Biochemist: The target is bacterial 50S ribosomal protein L17: MRHGYSKIKFKNGQDANQMLLRKLATNFLMVGKLKTTLKKTKVLKTLLEKLIEKMKVKNEANKNYLLKALGDRKLVERSFSDFGASFVKINGGYVKIIKTGVRNSDGCETALIQWAYPIINKEVAIKDQSSVKKKINKI

The starting design is a 75-residue minibinder: SVLALIVRLNAIIAYLFDIMEYAQYLRRKTKGSSKRGKRRKRRLGRISNRLFRILKRLSRINNRLFYRYYRLIDQ

Computed backbone of the complex, before any changes:
Amino acid sequence: MRHGYSKIKFKNGQDANQMLLRKLATNFLMVGKLKTTLKKTKVLKTLLEKLIEKMKVKNEANKNYLLKALGDRKLVERSFSDFGASFVKINGGYVKIIKTGVRNSDGCETALIQWAYPIINKEVAIKDQSSVKKKINKI
Amino acid sequence: SVLALIVRLNAIIAYLFDIMEYAQYLRRKTKGSSKRGKRRKRRLGRISNRLFRILKRLSRINNRLFYRYYRLIDQ
């Protein structure tokens, strides 16, 4: 056994990247936009649309899928109540990708992924500014 | 504010993920036939693995912040 590099290689292979992609998708649900490489935005779009389709129909299979993706039971329940209800009238096209040019450091194409409809983004992202201040001032 | 921290942390996560992917790209491009090339591939691998661990931790922290923030606005 002469090749020690085989033991230290690639803990962050495709499975690791998939986990991180799911985390970015989860964060996108809360923030509503993300700028990164064009390739990553395309992968995120596919993942996000898959997640949103599961959120539209509450059943055991979808609950288990979302639990694996989101990692928190309470966040899964909020996803059904918040995002499921918001997307029920929309059949696909939940996010859009806007090319933002080439990154100077490595020449990679970059893009911005964001909600396709401002109303959905307002429901999730704007809660942080308007709704919080209202609830804080309530007392 | 807590929300500003959540947004900034999400941007940092995406940026570090880009760096991790760039390190993985460089590792694939580096020829492993020479002693210097093998050392460089191992170093890039270690950098990528450390970034992955940092990203996992930051993502968990960010998810917890989102959950606490949602709890506050619901109550």
């Amino acid at each position: 056994m002469r090749h020690g590099y085989s033991k230290i290689k690639f803990k962050n292979g495709q499975d690791a990247n998939q986990m991180l992609l799911r985390k970015l998708a989860t964060n996108f649900l809360m923030v509503g936009k993300l700028k990164t490489t064009l390739k990553k935005t395309k992968v995120l779009k596919t993942l996000l649309e898959k997640l949103i389709e599961k959120m539209k129909v509450k059943n055991e299979a979808n609950k288990n899928y979302l639990l694996k993706a989101l990692g928190d039971r309470k966040l899964v329940e909020r996803s059904f109540s918040d995002f499921g209800a918001s997307f029920v009238k929309i059949n696909g096209g939940y996010v859009k990708i806007i090319k933002t040019g080439v990154r100077n450091s490595d020449g990679c194409e970059t893009a911005l992924i964001q909600w396709a409809y401002p109303i959905i983004n307002k429901e999730v992202a704007i809660k942080d500014q308007s709704s919080v201040k209202k609830k804080i001032n309530k007392i | 504010s807590v929300l500003a921290l959540i947004v900034r942390l999400n941007a940092i996560i995406a940026y570090l993920f880009d760096i991790m992917e760039y390190a993985q790209y460089l590792r694939r491009k580096t020829k492993g036939s020479s002693k210097r090339g093998k050392r460089r591939k191992r170093r890039l691998g270690r950098i990528s693995n450390r970034l992955f661990r940092i990203l996992k931790r930051l993502s968990r922290i960010n998810n917890r912040l989102f959950y606490r923030y949602y709890r506050l606005i619901d109550q």

Where do they meet?

Structural biologist: Two binder helices lie across a target helix bearing L20, L24 and N27. Binder helix 1 also reaches the target's strand residues L34 and T36 and its basic K40 and R103, while helix 2 extends toward target M30 and R78. All structures here are computed, and each outcome comes from comparing predicted interfaces, with nothing measured. Each round mutates the incumbent, the best design so far.

Biochemist: Round 1 is Y70F, in helix 2, where the tyrosine rests against target M30 and R78. Does removing its hydroxyl matter?

Structural biologist: The variant scores about level with the start, which remains the incumbent. Phenylalanine keeps those neighbours and adds target L75, but the hydroxyl seems to matter little in this pose.

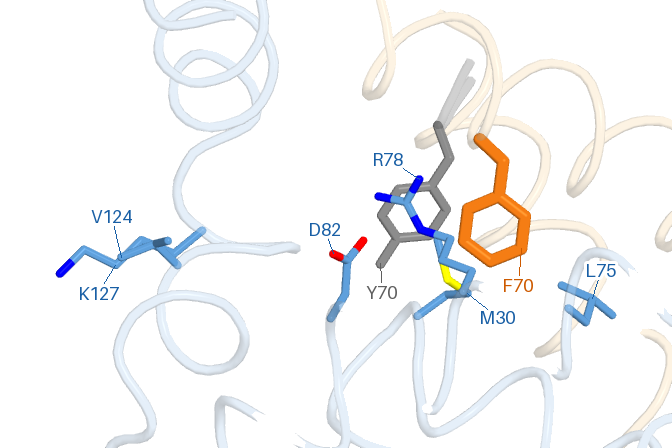
Y70F near target M30, L75 and R78, with the old side chain gray, the new one orange and target residues blue. The close-ups each come from a single predicted structure, whose polar contacts are dashed; the discussion ignores those that don't recur across predictions.

Biochemist: Round 2 combines E21P, L72V and D74I. Binder E21 forms a salt bridge with target K40, binder D74 forms one with target R78, and binder L72 has no steady partner. What happens?

Structural biologist: It is a predicted loss, and the binder cannot be placed reliably. Proline may disrupt helix 1, and both acidic groups are gone, but the effects cannot be separated.

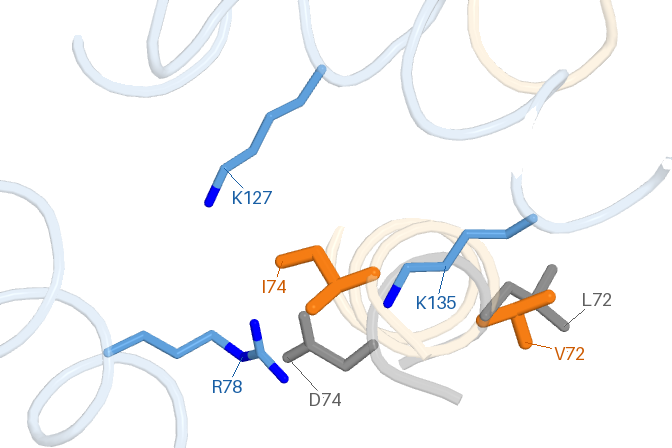
D74I and L72V laid onto the earlier design's pose, near target R78, K127 and K135.

Biochemist: Round 3 is A14V. This helix 1 alanine sits against target L24 and L34. How does valine fare?

Structural biologist: It scores below the incumbent, with no dependable pose. Although the surroundings are hydrophobic, the space is probably too tight for a branched side chain.

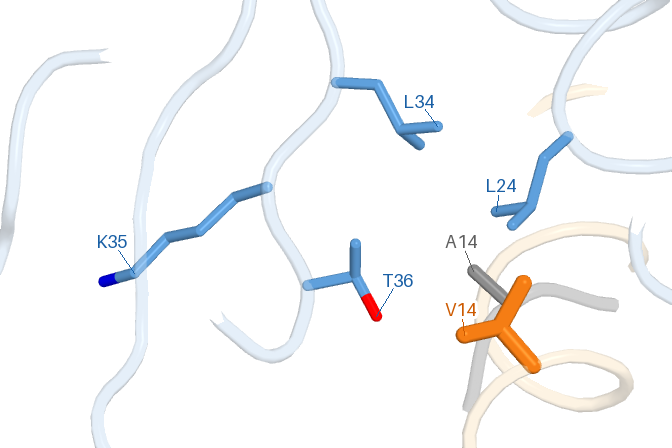
A14V beside target L24, L34, K35 and T36.

Biochemist: Round 4 is I19R, at a helix 1 position with no consistent target contact. What does it do?

Structural biologist: It brings a predicted gain and becomes the incumbent. The arginine forms a salt bridge with target D106, though it also approaches the like-charged target R103. The binder shifts, and its S59 leaves target K23. The new charge pair plausibly outweighs the repulsion.

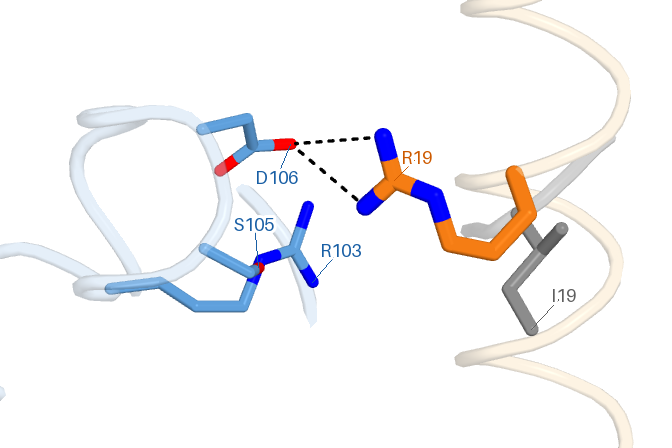
I19R beside target R103, S105 and D106.

Biochemist: Round 5 is Y70F again, now alongside I19R. Here the tyrosine only grazes target M30 and R78. How does it compare?

Structural biologist: It scores far above the incumbent and is carried forward. The phenylalanine settles against target K74, L75 and R78. Perhaps the shifted pose lets a ring without a hydroxyl nestle between the leucine and the hydrocarbon stems of the basic residues. The same mutation is neutral in round 1, so its value depends on the background.

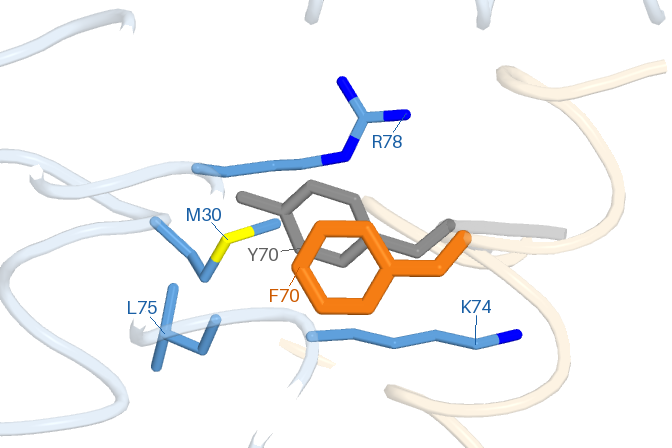
Y70F near target M30, K74, L75 and R78, with the old binder laid onto the new pose.

Biochemist: Round 6 is F17W. This helix 1 phenylalanine is surrounded by target N17, L20, L21, L24 and K40. What comes of a larger ring?

Structural biologist: A large predicted loss. Tryptophan keeps those neighbours and even hydrogen-bonds to target N17, but the pose moves. Binder D18 loses its hydrogen bond to target T36, and binder M20 and F52 come away from target L20. The extra bulk seems to pry apart the surrounding interface.

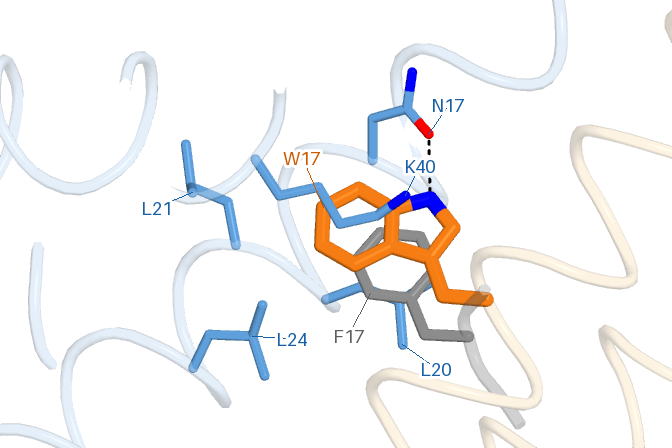
F17W among target N17, L20, L21, L24 and K40.

Biochemist: Round 7 is R27P, in helix 1, where the arginine just brushes target I8 and K9. What is the result?

Structural biologist: The variant scores far below the incumbent, and its placement is uncertain. With so little contact to lose, the likely cause is the backbone: proline lacks the amide hydrogen that helical hydrogen bonding needs.

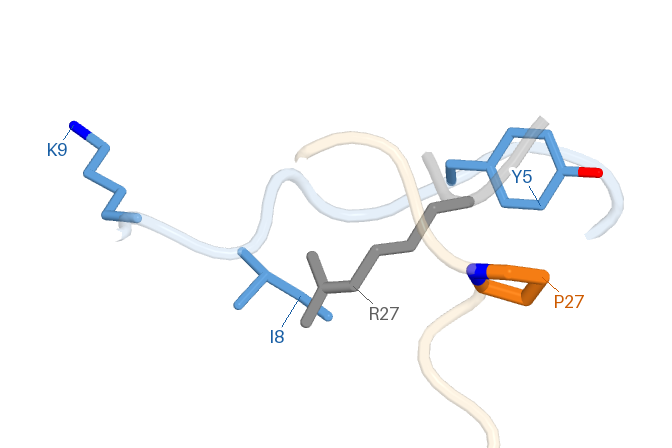
R27P near target Y5, I8 and K9.

Biochemist: Round 8 is D18S. This helix 1 aspartate hydrogen-bonds to target T36, lies against target T37 and R103, and forms salt bridges with target K40 and R103. How does serine do?

Structural biologist: The predicted loss is large, and no reliable pose emerges. Serine is shorter and uncharged, so it presumably cannot satisfy this basic patch.

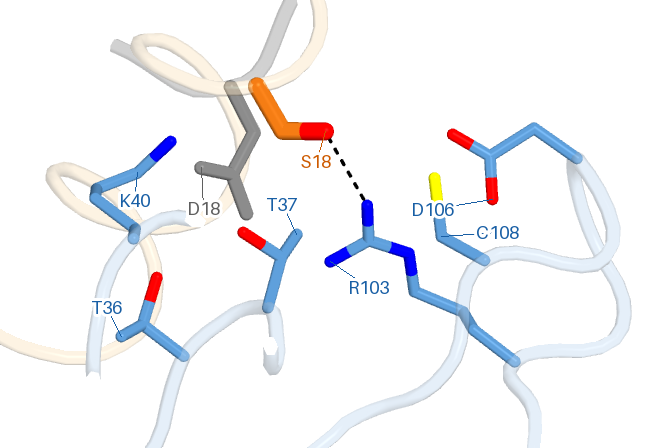
D18S beside target T36, T37, K40 and R103.

Biochemist: Round 9 is R27H, returning to the arginine that skims target I8 and K9. And histidine?

Structural biologist: There is essentially no change, so the incumbent stays. Histidine meets target F10, as does binder S48, without evident benefit. The arginine appears replaceable, which supports the backbone explanation for proline.

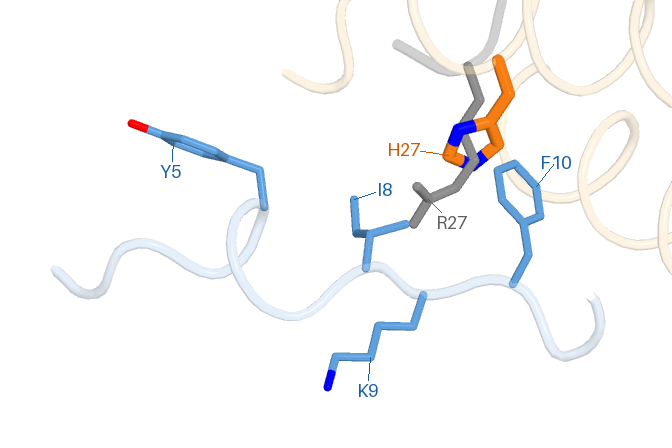
R27H near target Y5, I8, K9 and F10.

Biochemist: Round 10 combines F17G, R19M and R28M in helix 1. Binder F17 sits among target L20, L21 and L24, binder R19 pairs with target D106, and binder R28 has no steady contact. Where does this land?

Structural biologist: Far below the incumbent. Glycine hardly reaches target L20, and binder M19 only grazes target R103, S105 and D106. The pose shifts, bringing new contacts such as binder M28 with target F10, but binder F52 and L55 leave target L20. Losing the ring and the salt bridge probably both hurt, though neither is isolated here.

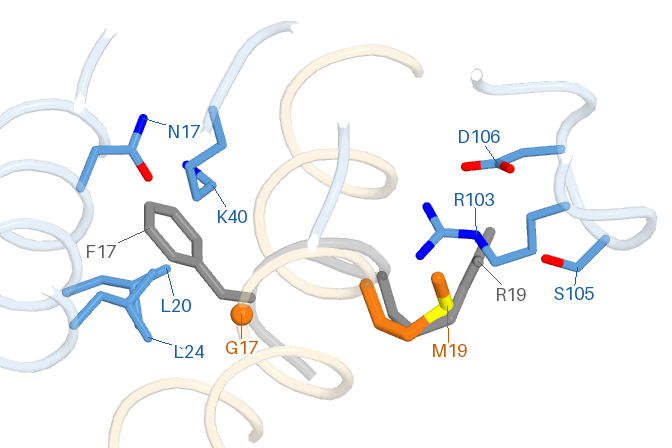
F17G and R19M near target L20, L24, R103 and D106.

Biochemist: Round 11 is F52T. This helix 2 ring covers target A16, M19 and L20. What does threonine give?

Structural biologist: A large predicted loss, with no trustworthy placement. A small, polar side chain probably cannot cover that hydrophobic surface, and threonine is also less suited to a helix.

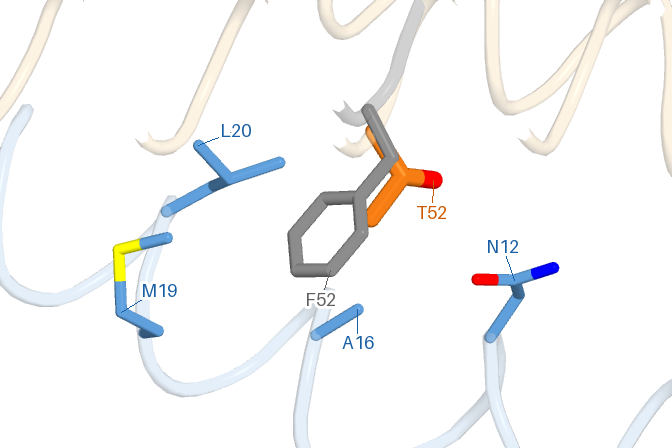
F52T laid onto the earlier design's pose, near target A16, M19 and L20.

Biochemist: Round 12 brings D18E, L55I and Y69H. The aspartate engages target T36, K40 and R103, while in helix 2 the leucine touches target L20 and the tyrosine target M30. How do they fare together?

Structural biologist: They score far below the incumbent, and the pose is unresolved. Glutamate keeps the charge but may be too long for the site. Either of the other mutations could also be responsible.

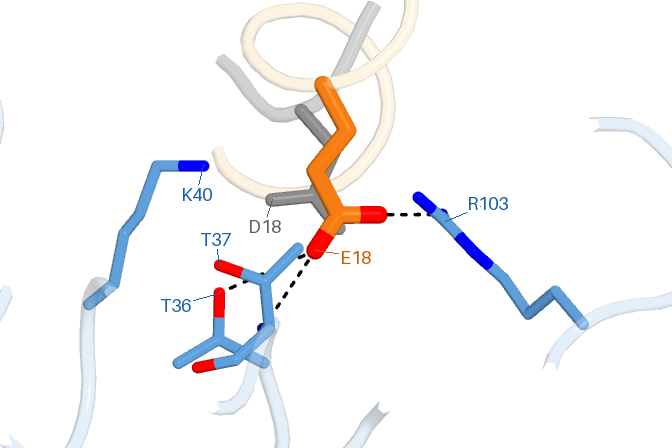
D18E beside target T36, T37, K40 and R103.

Biochemist: Round 13 is D18L alone, at that same junction of target T36, K40 and R103. What follows?

Structural biologist: A large predicted loss, without a credible pose. Leucine roughly resembles aspartate in shape, but its side chain forms neither hydrogen bonds nor salt bridges. Together with serine, it points to the carboxylate as the important feature.

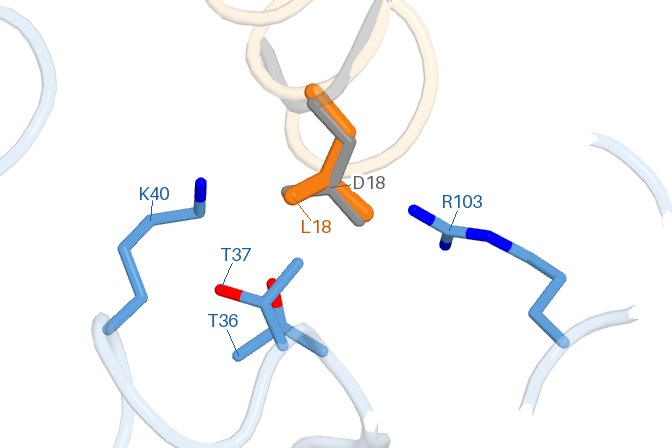
D18L laid onto the earlier design's pose, near target T36, T37, K40 and R103.

Biochemist: Round 14 is N10L. This helix 1 asparagine touches target N27 and hydrogen-bonds to it. How does leucine compare?

Structural biologist: It scores far below the incumbent. Leucine contacts target N27, V31 and L34, but the binder moves. Its N62 and N63 lose target K23, and its Y69 loses target M30. Hydrophobic bulk here may push helix 2 out of position, and the missing hydrogen bond might contribute.

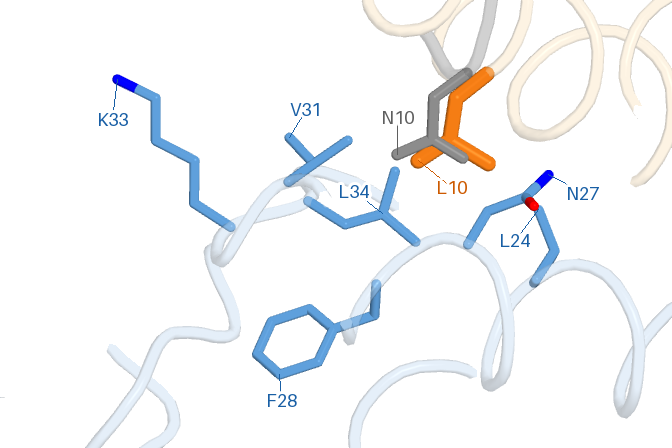
N10L near target N27, V31 and L34.

Biochemist: Round 15 is N10D, at the same partner of target N27. What does the acid do?

Structural biologist: It gives a large predicted loss and leaves the placement in doubt. Size hardly changes, so the likely cost is a partly buried charge, which also lacks the amide's ability to donate a hydrogen bond.

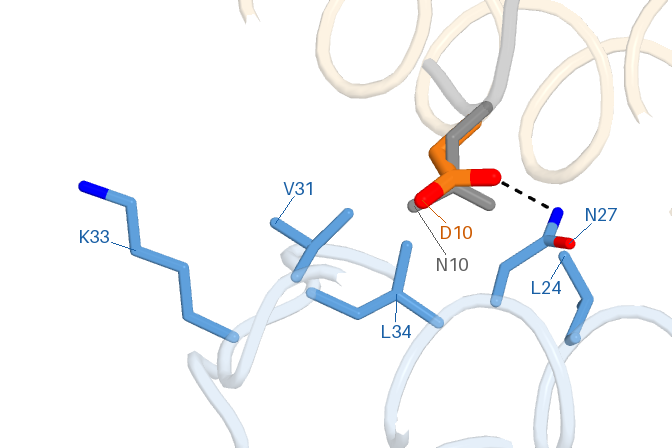
N10D near target L24, N27, V31 and L34.

Biochemist: Round 16 is Q24E, in helix 1. The glutamine makes only glancing contact with target N12 and N17. How does it come out?

Structural biologist: Far below the incumbent, with no settled pose. Those faint contacts do not explain so large an effect, although a negative charge may be unwelcome there.

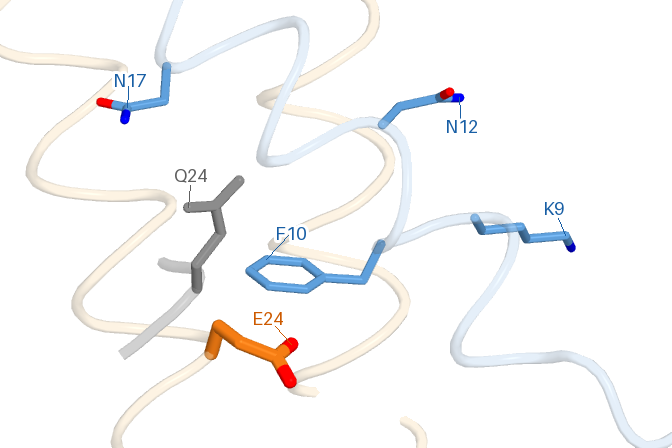
Q24E near target K9, F10, N12 and N17.

Biochemist: Round 17 is L3Y, near the start of helix 1, where leucine scarcely reaches target M30. Any difference?

Structural biologist: It is about even with the incumbent and is not kept. Tyrosine only brushes target M30 and V31. Elsewhere, the binder gains contacts with target T36 and K23, while its D74 loses the salt bridge to target R78, so the changes may cancel.

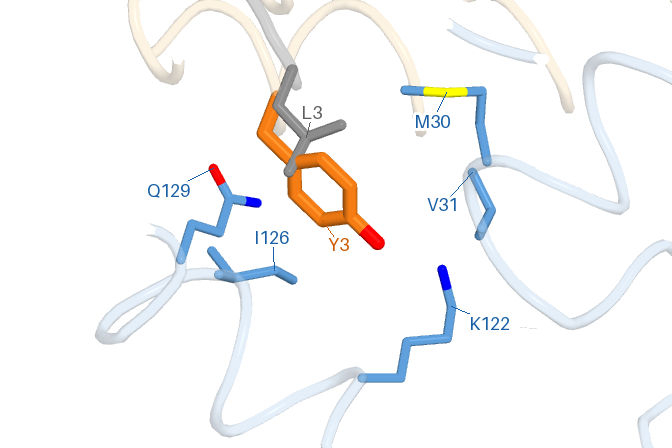
L3Y near target M30 and V31.

Biochemist: Round 18 combines L3Y, N10A and F66I. The leucine grazes target M30, the asparagine hydrogen-bonds to target N27, and the helix 2 phenylalanine lies on target T26, N27, M30 and L75. What is the outcome?

Structural biologist: A large predicted gain, and all three mutations enter the incumbent. Binder Y3 hydrogen-bonds to the backbone of target M30, binder A10 rests on target N27, and binder I66 meets target M30 and D72. The binder's I6, I13 and D18 gain packing against target M30, K23 and T36, respectively, though its D74 parts from target R78.

Smaller side chains at binder positions 10 and 66 may let the helices seat more closely. L3Y alone is neutral, so the gain appears to need at least one of the others, but no single mutation can take the credit. The asparagine's hydrogen bond is evidently dispensable in this combination.

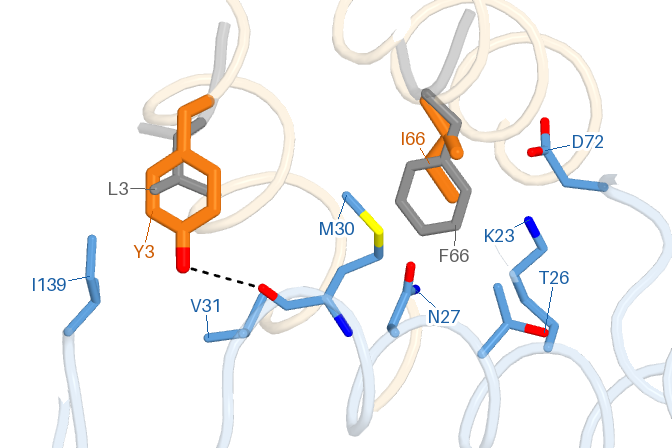
F66I and L3Y near target T26, N27, M30, V31 and D72.

Biochemist: Round 19 puts D18L into this new incumbent, whose aspartate still engages target T36, T37, K40 and R103. How does it fare here?

Structural biologist: It scores far below the incumbent, again with no reliable pose. The gains elsewhere apparently cannot make up for losing this polar network.

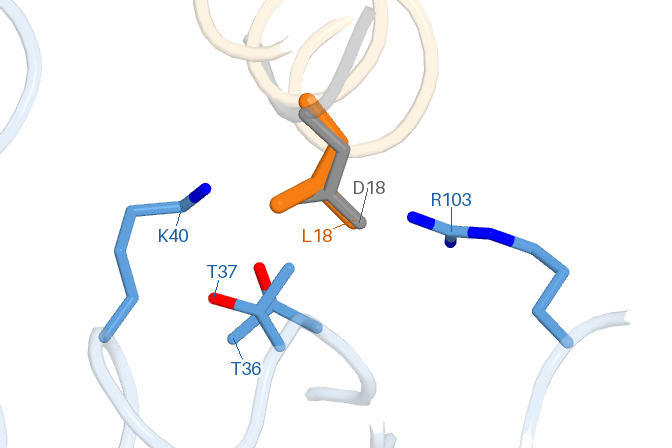
D18L laid onto the earlier design's pose, beside target T36, T37, K40 and R103.

Biochemist: Which design ranks highest overall?

Structural biologist: The round 18 design, carrying L3Y, N10A, I19R, F66I and Y70F. It scores far above the start, and its interface is predicted with confidence.

Its sequence is: SVYALIVRLAAIIAYLFDRMEYAQYLRRKTKGSSKRGKRRKRRLGRISNRLFRILKRLSRINNRLIYRYFRLIDQ

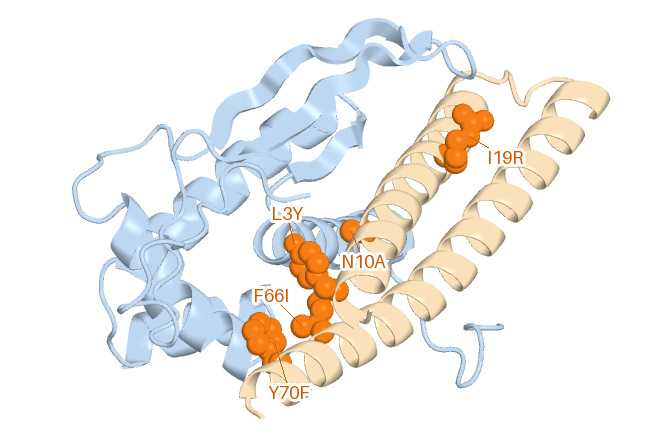
The whole final complex, with the target pale blue, the binder pale orange and side chains that differ from the start as orange spheres.

Biochemist: So what does this target want from a binder?

Structural biologist: The predictions favor a closely fitted hydrophobic centre with matched charges beside it. On the binder, that means phenylalanine at 17 among the target's L20, L21 and L24, a small alanine at 14, and a large hydrophobic residue at 52 over target A16, M19 and L20. Aspartate at binder position 18, facing target T36, K40 and R103, has the most consistent support. Arginine at 19 reaches target D106, and with it present, phenylalanine is favored over tyrosine at 70, against target K74, L75 and R78. Around target N27 and M30, the binder's Y3, A10 and I66 are favored as a set.

The predictions argue against proline within helix 1, extra bulk at binder positions 14 and 17, leucine or aspartate at 10, glutamate at 24, threonine at 52, and replacing the aspartate at 18. They also disfavor mutations that add a local contact while displacing the packing around it.